Shaping a nanobody against an Alba-like protein from Picocystis salinarum

This site asks a binder to handle several kinds of chemistry at once: backbone hydrogen-bonding groups along a strand, hydrophobic side chains on a helix, and a scattering of positive charges. It belongs to the DNA/RNA-binding protein Alba-like domain-containing protein of Picocystis salinarum. The structures and binding outcomes here are all predictions, with no experimental measurements behind them.

The target sequence: MALANDEAAKAGSNRIQVSNTKKPLFFYVNLSKKFLQAHDEVELSALGMAISSVVTVAEILKNQGYAVEKKIETSTVEVDGEMKNKPKQKAKLVIILGKSDKFDELMAAKDEETTK

The starting nanobody: QVQLQESGGGLVQAGGSLRLSCAASGRTFSLGIMGWFRKAPGKEREFVAAIALSIGDTYYADSVKGRFAFSRDNAKNTVYLQMNSLKPEDTAVYYCVASDQYTVDWSSDREYTYWGQGTQVTVSS

Co-folded model of the target and the binder:
């Protein structure tokens, strides 16, 4: 059997769709940290107006030292509109982030502060 | 490329319990979120519950909080919805749903690309 150090930690996808909701940006920042902890990488995607939010989330994670940028991809996708006879095209952005060298240190320090 | 198979629906008296199952096949480890929606005659389809597979967080509609509980069996790629204290208002066709990625809009049916065929739940008064 192939040895995989991540079998127990990789239940489910590492992809988060950031959408245009009322959630504050730090909700997505903290969610991304949870995914990085579970998967070592997180893929953030957004369509249309939510693209600016995903860029901001990624920049916050990088500036706080939790993540490094691995890949950015842009594309145009067709989505089903509310009216099924009028498909829509939307811009899509995908950003793949990995753990920084300091991720585990920063998460341990954050957990210690929360406990206090 | 994921198929969802529901089971466990049926007829039950008010106050009773049922457990719905949804087995996923295909590229199941790529799923980010699984959940349940329901459709009753004369009503719009409504969100029931969802689980974020990689982090384990669960979400419930207010109408079912405290009565319905999510669980899963990773070895079987199956999620369960335990439905307790059932009411006639819970009568509906229940659909298992899934998406390849996590979404914070878990209550919006537009966010889910994979849908099961539905299982009927009928709660008699």
């Amino acid at each position: 059997m192939a040895l995989a150090n991540d079998e127990a930690a990789k239940a489910g996808s590492n992809r988060i769709q950031v959408s245009n909701t009322k959630k504050p940006l730090f909700f997505y920042v903290n969610l991304s940290k949870k995914f990085l902890q579970a998967h070592d990488e997180v893929e953030l995607s957004a369509l249309g107006m939510a693209i600016s939010s995903v860029v901001t989330v990624a920049e916050i994670l990088k500036n706080q030292g939790y993540a490094v940028e691995k890949k950015i991809e842009t594309s145009t996708v067709e989505v089903d509109g509310e009216m099924k006879n009028k498909p829509k095209q939307k811009a899509k952005l995908v950003i793949i982030l990995g753990k920084s060298d300091k991720f585990d240190e920063l998460m341990a320090a954050k957990d210690e502060e929360t406990t206090k | 490329q994921v198929q969802l198979q529901e089971s466990g629906g049926g007829l039950v008296q008010a106050g009773g319990s049922l457990r719905l199952s949804c087995a996923a096949s295909g590229r199941t480890f790529s799923l980010g979120i699984m959940g349940w929606f329901r459709k009753a005659p004369g009503k719009e389809r409504e969100f029931v519950a969802a689980i974020a597979l990689s982090i384990g967080d669960t979400y419930y509609a207010d109408s079912v909080k405290g009565r319905f509980a999510f669980s899963r069996d990773n070895a079987k790629n199956t999620v369960y919805l335990q439905m307790n204290s059932l009411k006639p208002e819970d009568t509906a066709v229940y659909y298992c749903v899934a998406s390849d990625q996590y979404t914070v809009d878990w209550s919006s049916d537009r966010e889910y690309t994979y849908w099961g065929q539905g299982t009927q739940v009928t709660v008699s008064s």

Numbering runs sequentially along each chain and follows no antibody scheme. Each variant is made from, and compared with, the incumbent, the best design so far.

1. Would the G32->Y variant be preferred over the incumbent for engaging the target? No, the incumbent is predicted to bind better, and it stays. G32, in CDR1, only grazes the target's S13, and the tyrosine variant has no reliable modelled placement. The loop may lack room for a ring or may need glycine's flexibility.

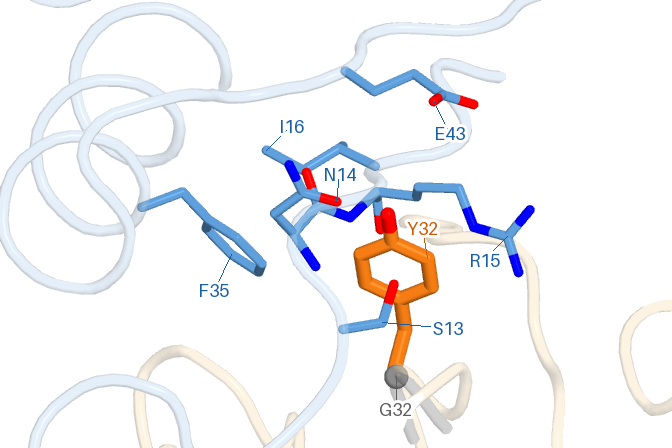
G32->Y near target S13, R15 and F35, with the old side chain gray, the new one orange and target residues blue. Only one of the repeated predictions is pictured each time, with dashes for its possible hydrogen bonds; the discussion ignores those that don't recur across predictions.

2. Does S54->L make the nanobody bind better? Yes, predicted binding goes up. In CDR2, serine hydrogen-bonds to the target backbone at A11 and S13 and rests against G12 and H39. Leucine gives up those bonds but covers more of the target: G12, S13, N14, F35, A38 and H39. Burying nonpolar surface against the helix probably repays the loss. L54 is carried forward.

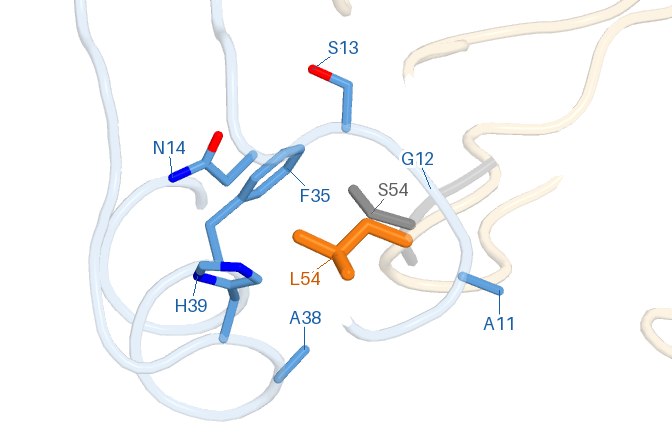
S54->L among target G12, S13, N14, F35, A38 and H39.

3. If the D57->W variant were made, would it lose grip on the target? Yes, its predicted grip loosens greatly, so the incumbent stays. The mutation removes a salt bridge between CDR2 and the target's K34. That may cost something, but without a dependable model of the new complex, the cause remains open.

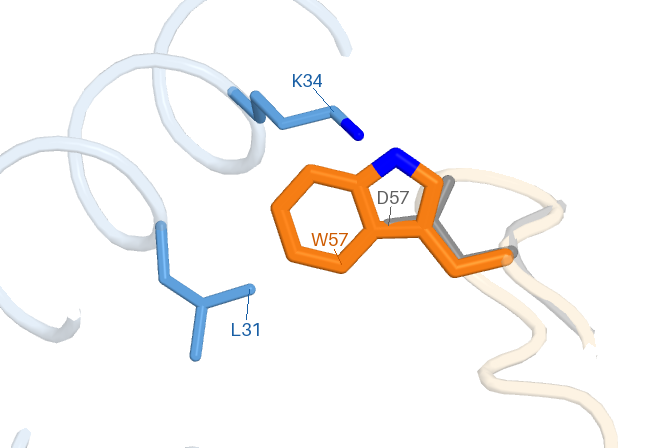
D57->W beside target L31 and K34.

4. With Y102->D, is binding tightened or loosened? Greatly loosened, by the look of the prediction, and the mutation is dropped. Y102, in CDR3, pairs its backbone with the target's R15 and Q17 and lays its ring against I16, L31 and F35. The variant cannot be placed with confidence. Aspartate probably fails because it offers a charge to a hydrophobic patch and leaves the ring's space empty.

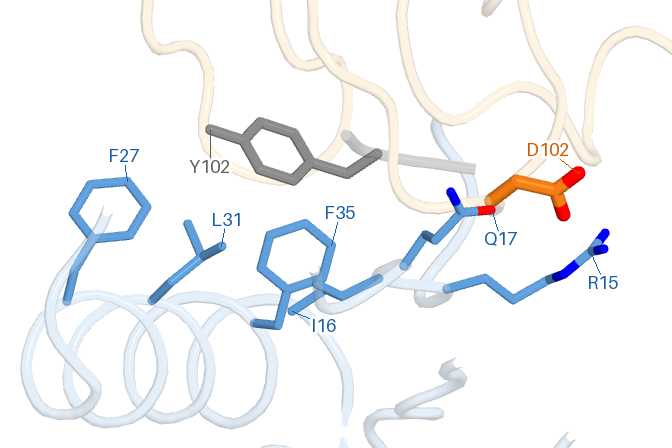
Y102->D with target R15, I16, Q17, L31 and F35.

5. If we make S30->G/Y102->L/D105->L, do we lose affinity? Yes, computed affinity falls steeply, and none of these mutations is kept. In the incumbent, S30 of CDR1 brushes the target's S13, and D105 of CDR3 brushes its S19 and T21, whereas Y102 is closely packed. No trustworthy arrangement emerges for the variant. Losing the aromatic ring is a plausible cause, but the mutations cannot be judged separately.

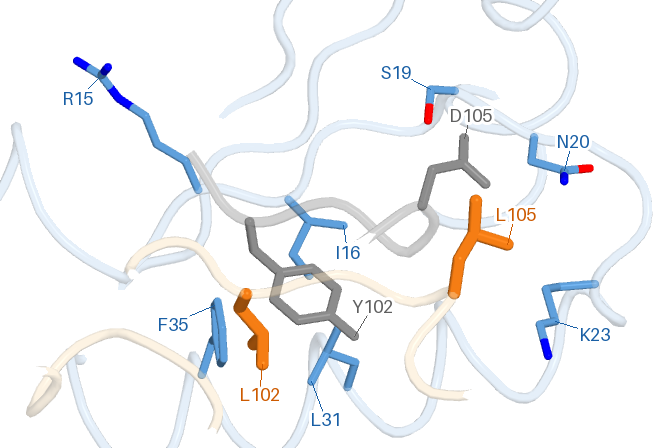
Y102->L/D105->L with target I16, S19, K23, L31 and F35.

6. Is the nanobody a worse binder after L53->I/L54->M? Yes, it is predicted to bind worse, so both CDR2 leucines stay. L53 skims the target's A11 and G12, while L54 fits between the target's loop and helix. The variant's position is uncertain. Both replacements are still hydrophobic, which suggests that shape matters at one or both sites.

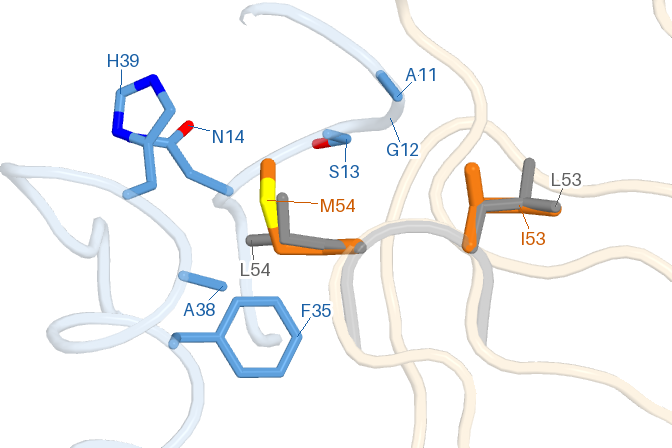
L53->I/L54->M with target A11, G12, F35, A38 and H39.

7. Would the W106->D variant be preferred over the incumbent? No, the incumbent is predicted to bind far better, and it stands. W106, in CDR3, makes only glancing contact with the target's K23, and the variant finds no convincing placement. So light a contact does not explain the loss. Perhaps an aromatic residue here supports the loop's own shape.

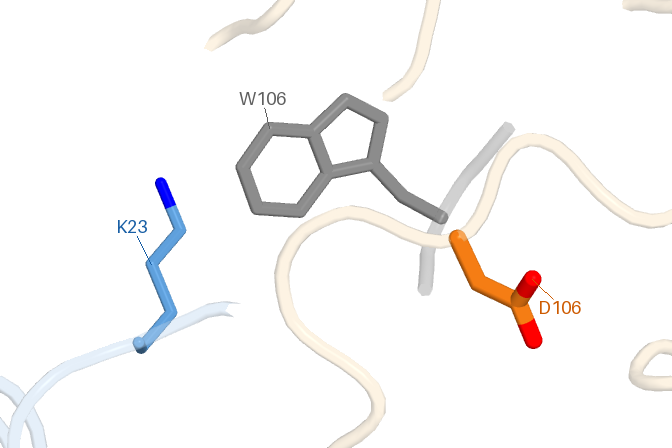
W106->D beside target K23.

8. Does D100->Y/Y102->W improve binding? No, predicted binding is far worse, and the pair is discarded. In the incumbent's CDR3, D100 makes a backbone hydrogen bond with the target's S13, and Y102 engages both strand and helix. The variant's contacts cannot be assigned reliably. Larger side chains may crowd this closely paired stretch, though neither mutation can be blamed alone.

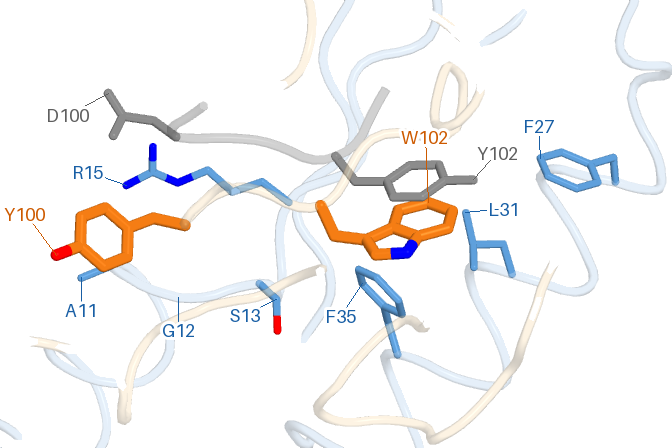
D100->Y/Y102->W with target S13, R15, F27, L31 and F35.

9. Would the I33->L/Y102->F variant lose grip on the target? No, its modelled grip tightens, and it becomes the incumbent. Position 33, in CDR1, has no persistent target contact before or after. F102 keeps tyrosine's backbone bonds with the target's R15 and Q17 and its packing against I16, L31 and F35. Shedding the hydroxyl may suit that nonpolar patch, but L33 could also contribute indirectly.

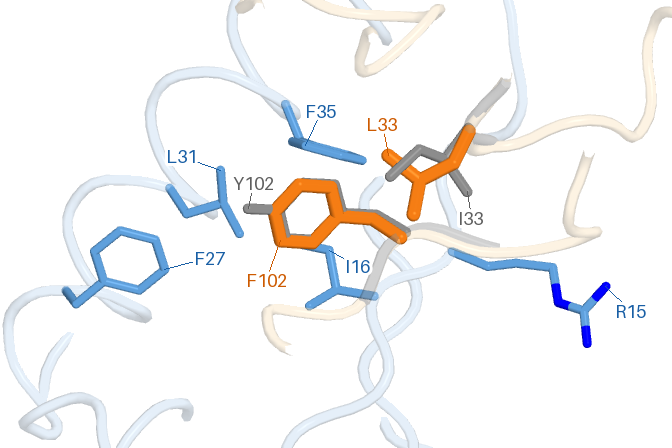
I33->L/Y102->F with target R15, I16, F27, L31 and F35.

10. With D57->W on this incumbent, is binding tightened or loosened? Tightened, according to the prediction, and W57 is kept. The salt bridge to the target's K34 gives way to packing against L31 and K34, plausibly using the nonpolar stem of the lysine. The same mutation fares very badly in variant 3, whose parent differs only at binder positions 33 and 102. A mutation's value can therefore depend on its background. Since binder residues 57 and 102 both reach the target's L31, they may influence each other's fit.

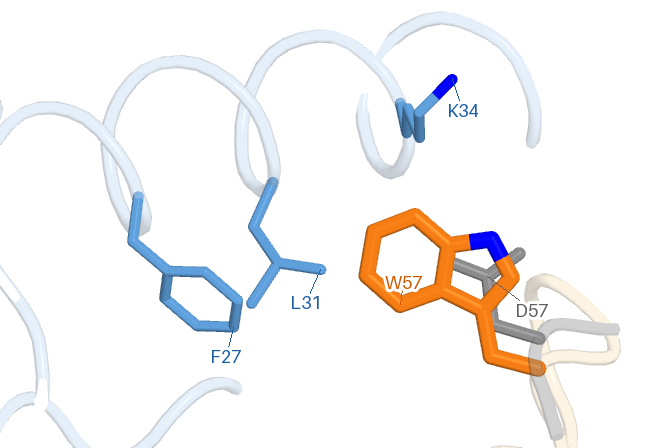
D57->W with target F27, L31 and K34.

11. If we make F102->E, do we lose affinity? Yes, predicted affinity falls sharply, so F102 stays. Its ring now lies against the target's I16, F27, L31 and F35, while the glutamate variant yields no dependable complex. As with aspartate, a carboxylate seems a poor match for these hydrophobic neighbours, even with the target's R15 nearby.

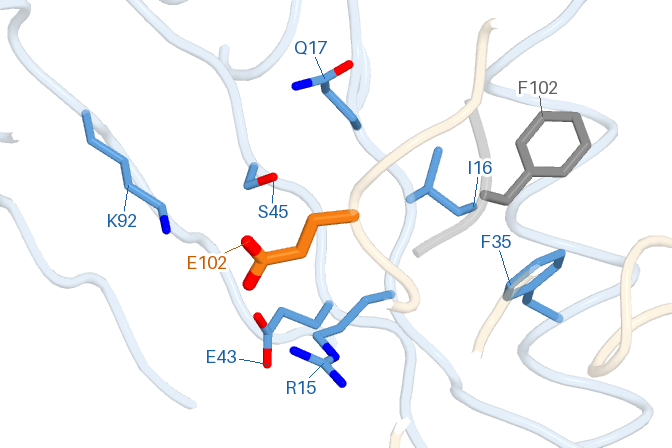
F102->E with target R15, I16, Q17 and F35.

12. Is the nanobody a worse binder after F102->W? Yes, it is predicted to bind far worse, and the incumbent holds. Tryptophan still meets the target's I16 and L31, but loses F27, F35 and the backbone pairing with R15 and Q17. The nanobody shifts: its S30 and D100 lose backbone hydrogen bonds with the target's R15, and its I55 leaves the target's K34. The larger ring apparently cannot fit while the strand stays paired.

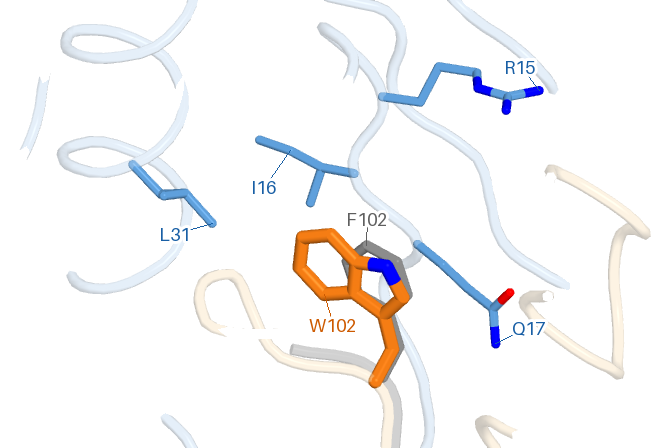
F102->W with target R15, I16, Q17 and L31.

13. Would the S30->H variant be preferred over the incumbent? No, the two are predicted to bind about equally, so S30 remains. Serine's backbone hydrogen bond with the target's R15 is replaced by a faint contact with S13, and the binder's D100 also loses its bond to R15. These particular bonds seem dispensable.

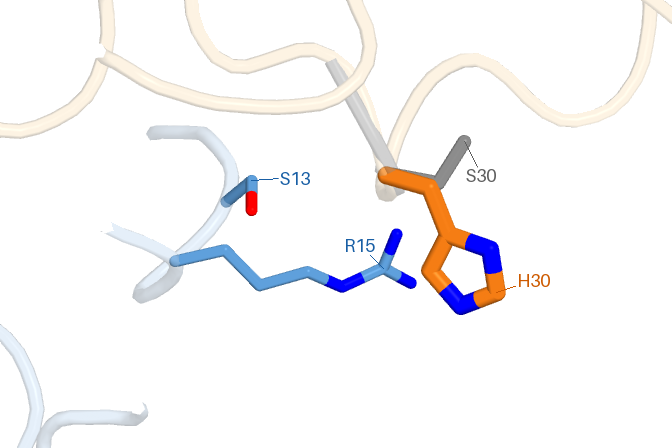
S30->H beside target S13 and R15.

14. Does Q101->R/W106->Y/S107->D make the nanobody bind better? Yes, computed binding goes up, and all three CDR3 mutations are carried forward. Like glutamine, R101 lies against the target's R15 and Q17. It also hydrogen-bonds to the target's S45, despite sitting near the positive R15 and K92. Y106 loses tryptophan's light touch on the target's K23, while D107 turns a marginal contact with K22 into a salt bridge. The new polar contacts may outweigh both the repulsion and F102's lost packing against the target's I16 and F35, but no single mutation can take the credit.

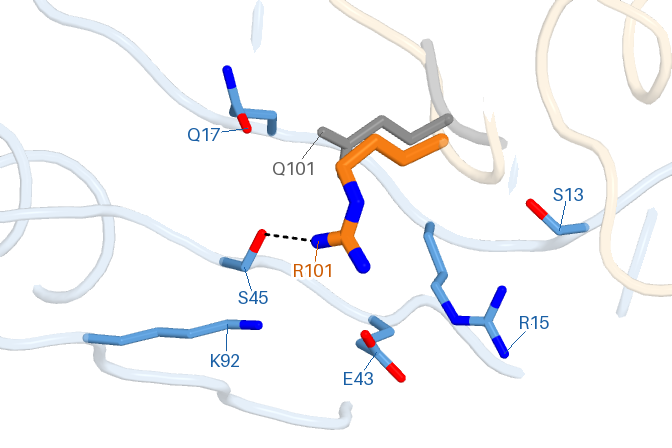
Q101->R with target R15, Q17, E43, S45 and K92.

15. If the R101->P variant were made, would it lose grip? Yes, its predicted grip loosens, so R101 stays. Proline still touches the target's R15 and Q17 and removes the clash of like charges, but the S45 hydrogen bond disappears, and the binder's F102 loses contact with the target's F27. Proline's rigid backbone may also distort this stretch of CDR3.

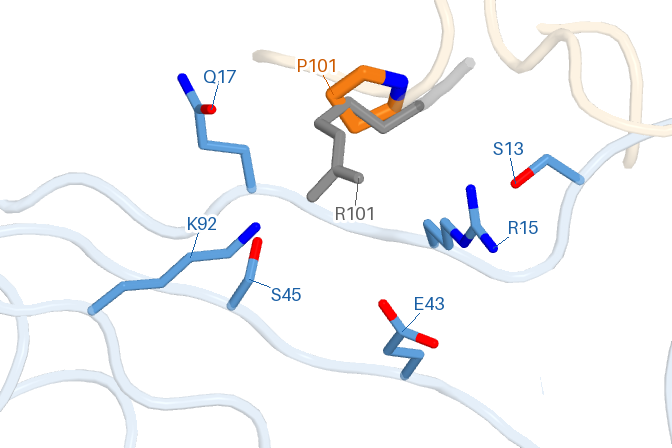
R101->P with target R15, Q17, S45 and K92.

The best design overall is variant 14, which carries I33->L/S54->L/D57->W/Q101->R/Y102->F/W106->Y/S107->D. It is predicted to bind far better than the starting nanobody, and its interface is modelled with confidence.

Its sequence: QVQLQESGGGLVQAGGSLRLSCAASGRTFSLGLMGWFRKAPGKEREFVAAIALLIGWTYYADSVKGRFAFSRDNAKNTVYLQMNSLKPEDTAVYYCVASDRFTVDYDSDREYTYWGQGTQVTVSS

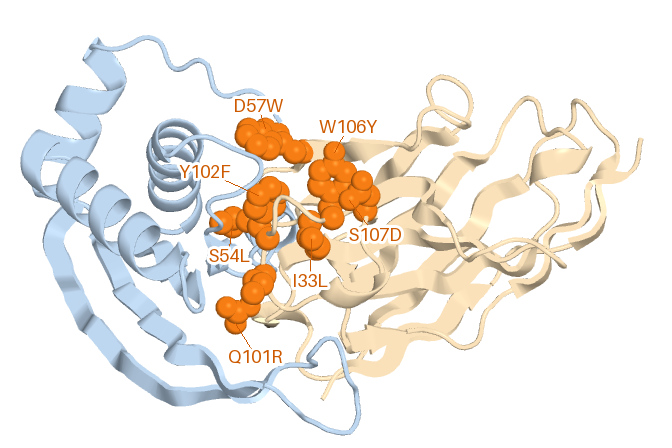
The final complex, with the target pale blue, the binder pale orange and the side chains that differ from the start as orange spheres.

The predictions favor a binder that pairs its CDR3 backbone with the target's strand at R15 and Q17 and covers the neighbouring helix with hydrophobic side chains. Binder position 102 does both jobs and suits a single aromatic ring, with phenylalanine in the best design. Acidic residues and tryptophan are strongly disfavored there. In CDR2, leucine is favored at 54, beside I55, and tryptophan helps at 57, though only in the background containing L33 and F102.

Around this core, the binder's L31 and D100 make backbone hydrogen bonds with the target's S13, and its V104 covers the target's F27 and Y28. R101 and D107, favored as a set with Y106, reach the target's S45 and K22 respectively. The predictions argue against tyrosine at binder position 32, proline at 101 and aspartate at 106, and against assuming that a residue with little target contact is free to change.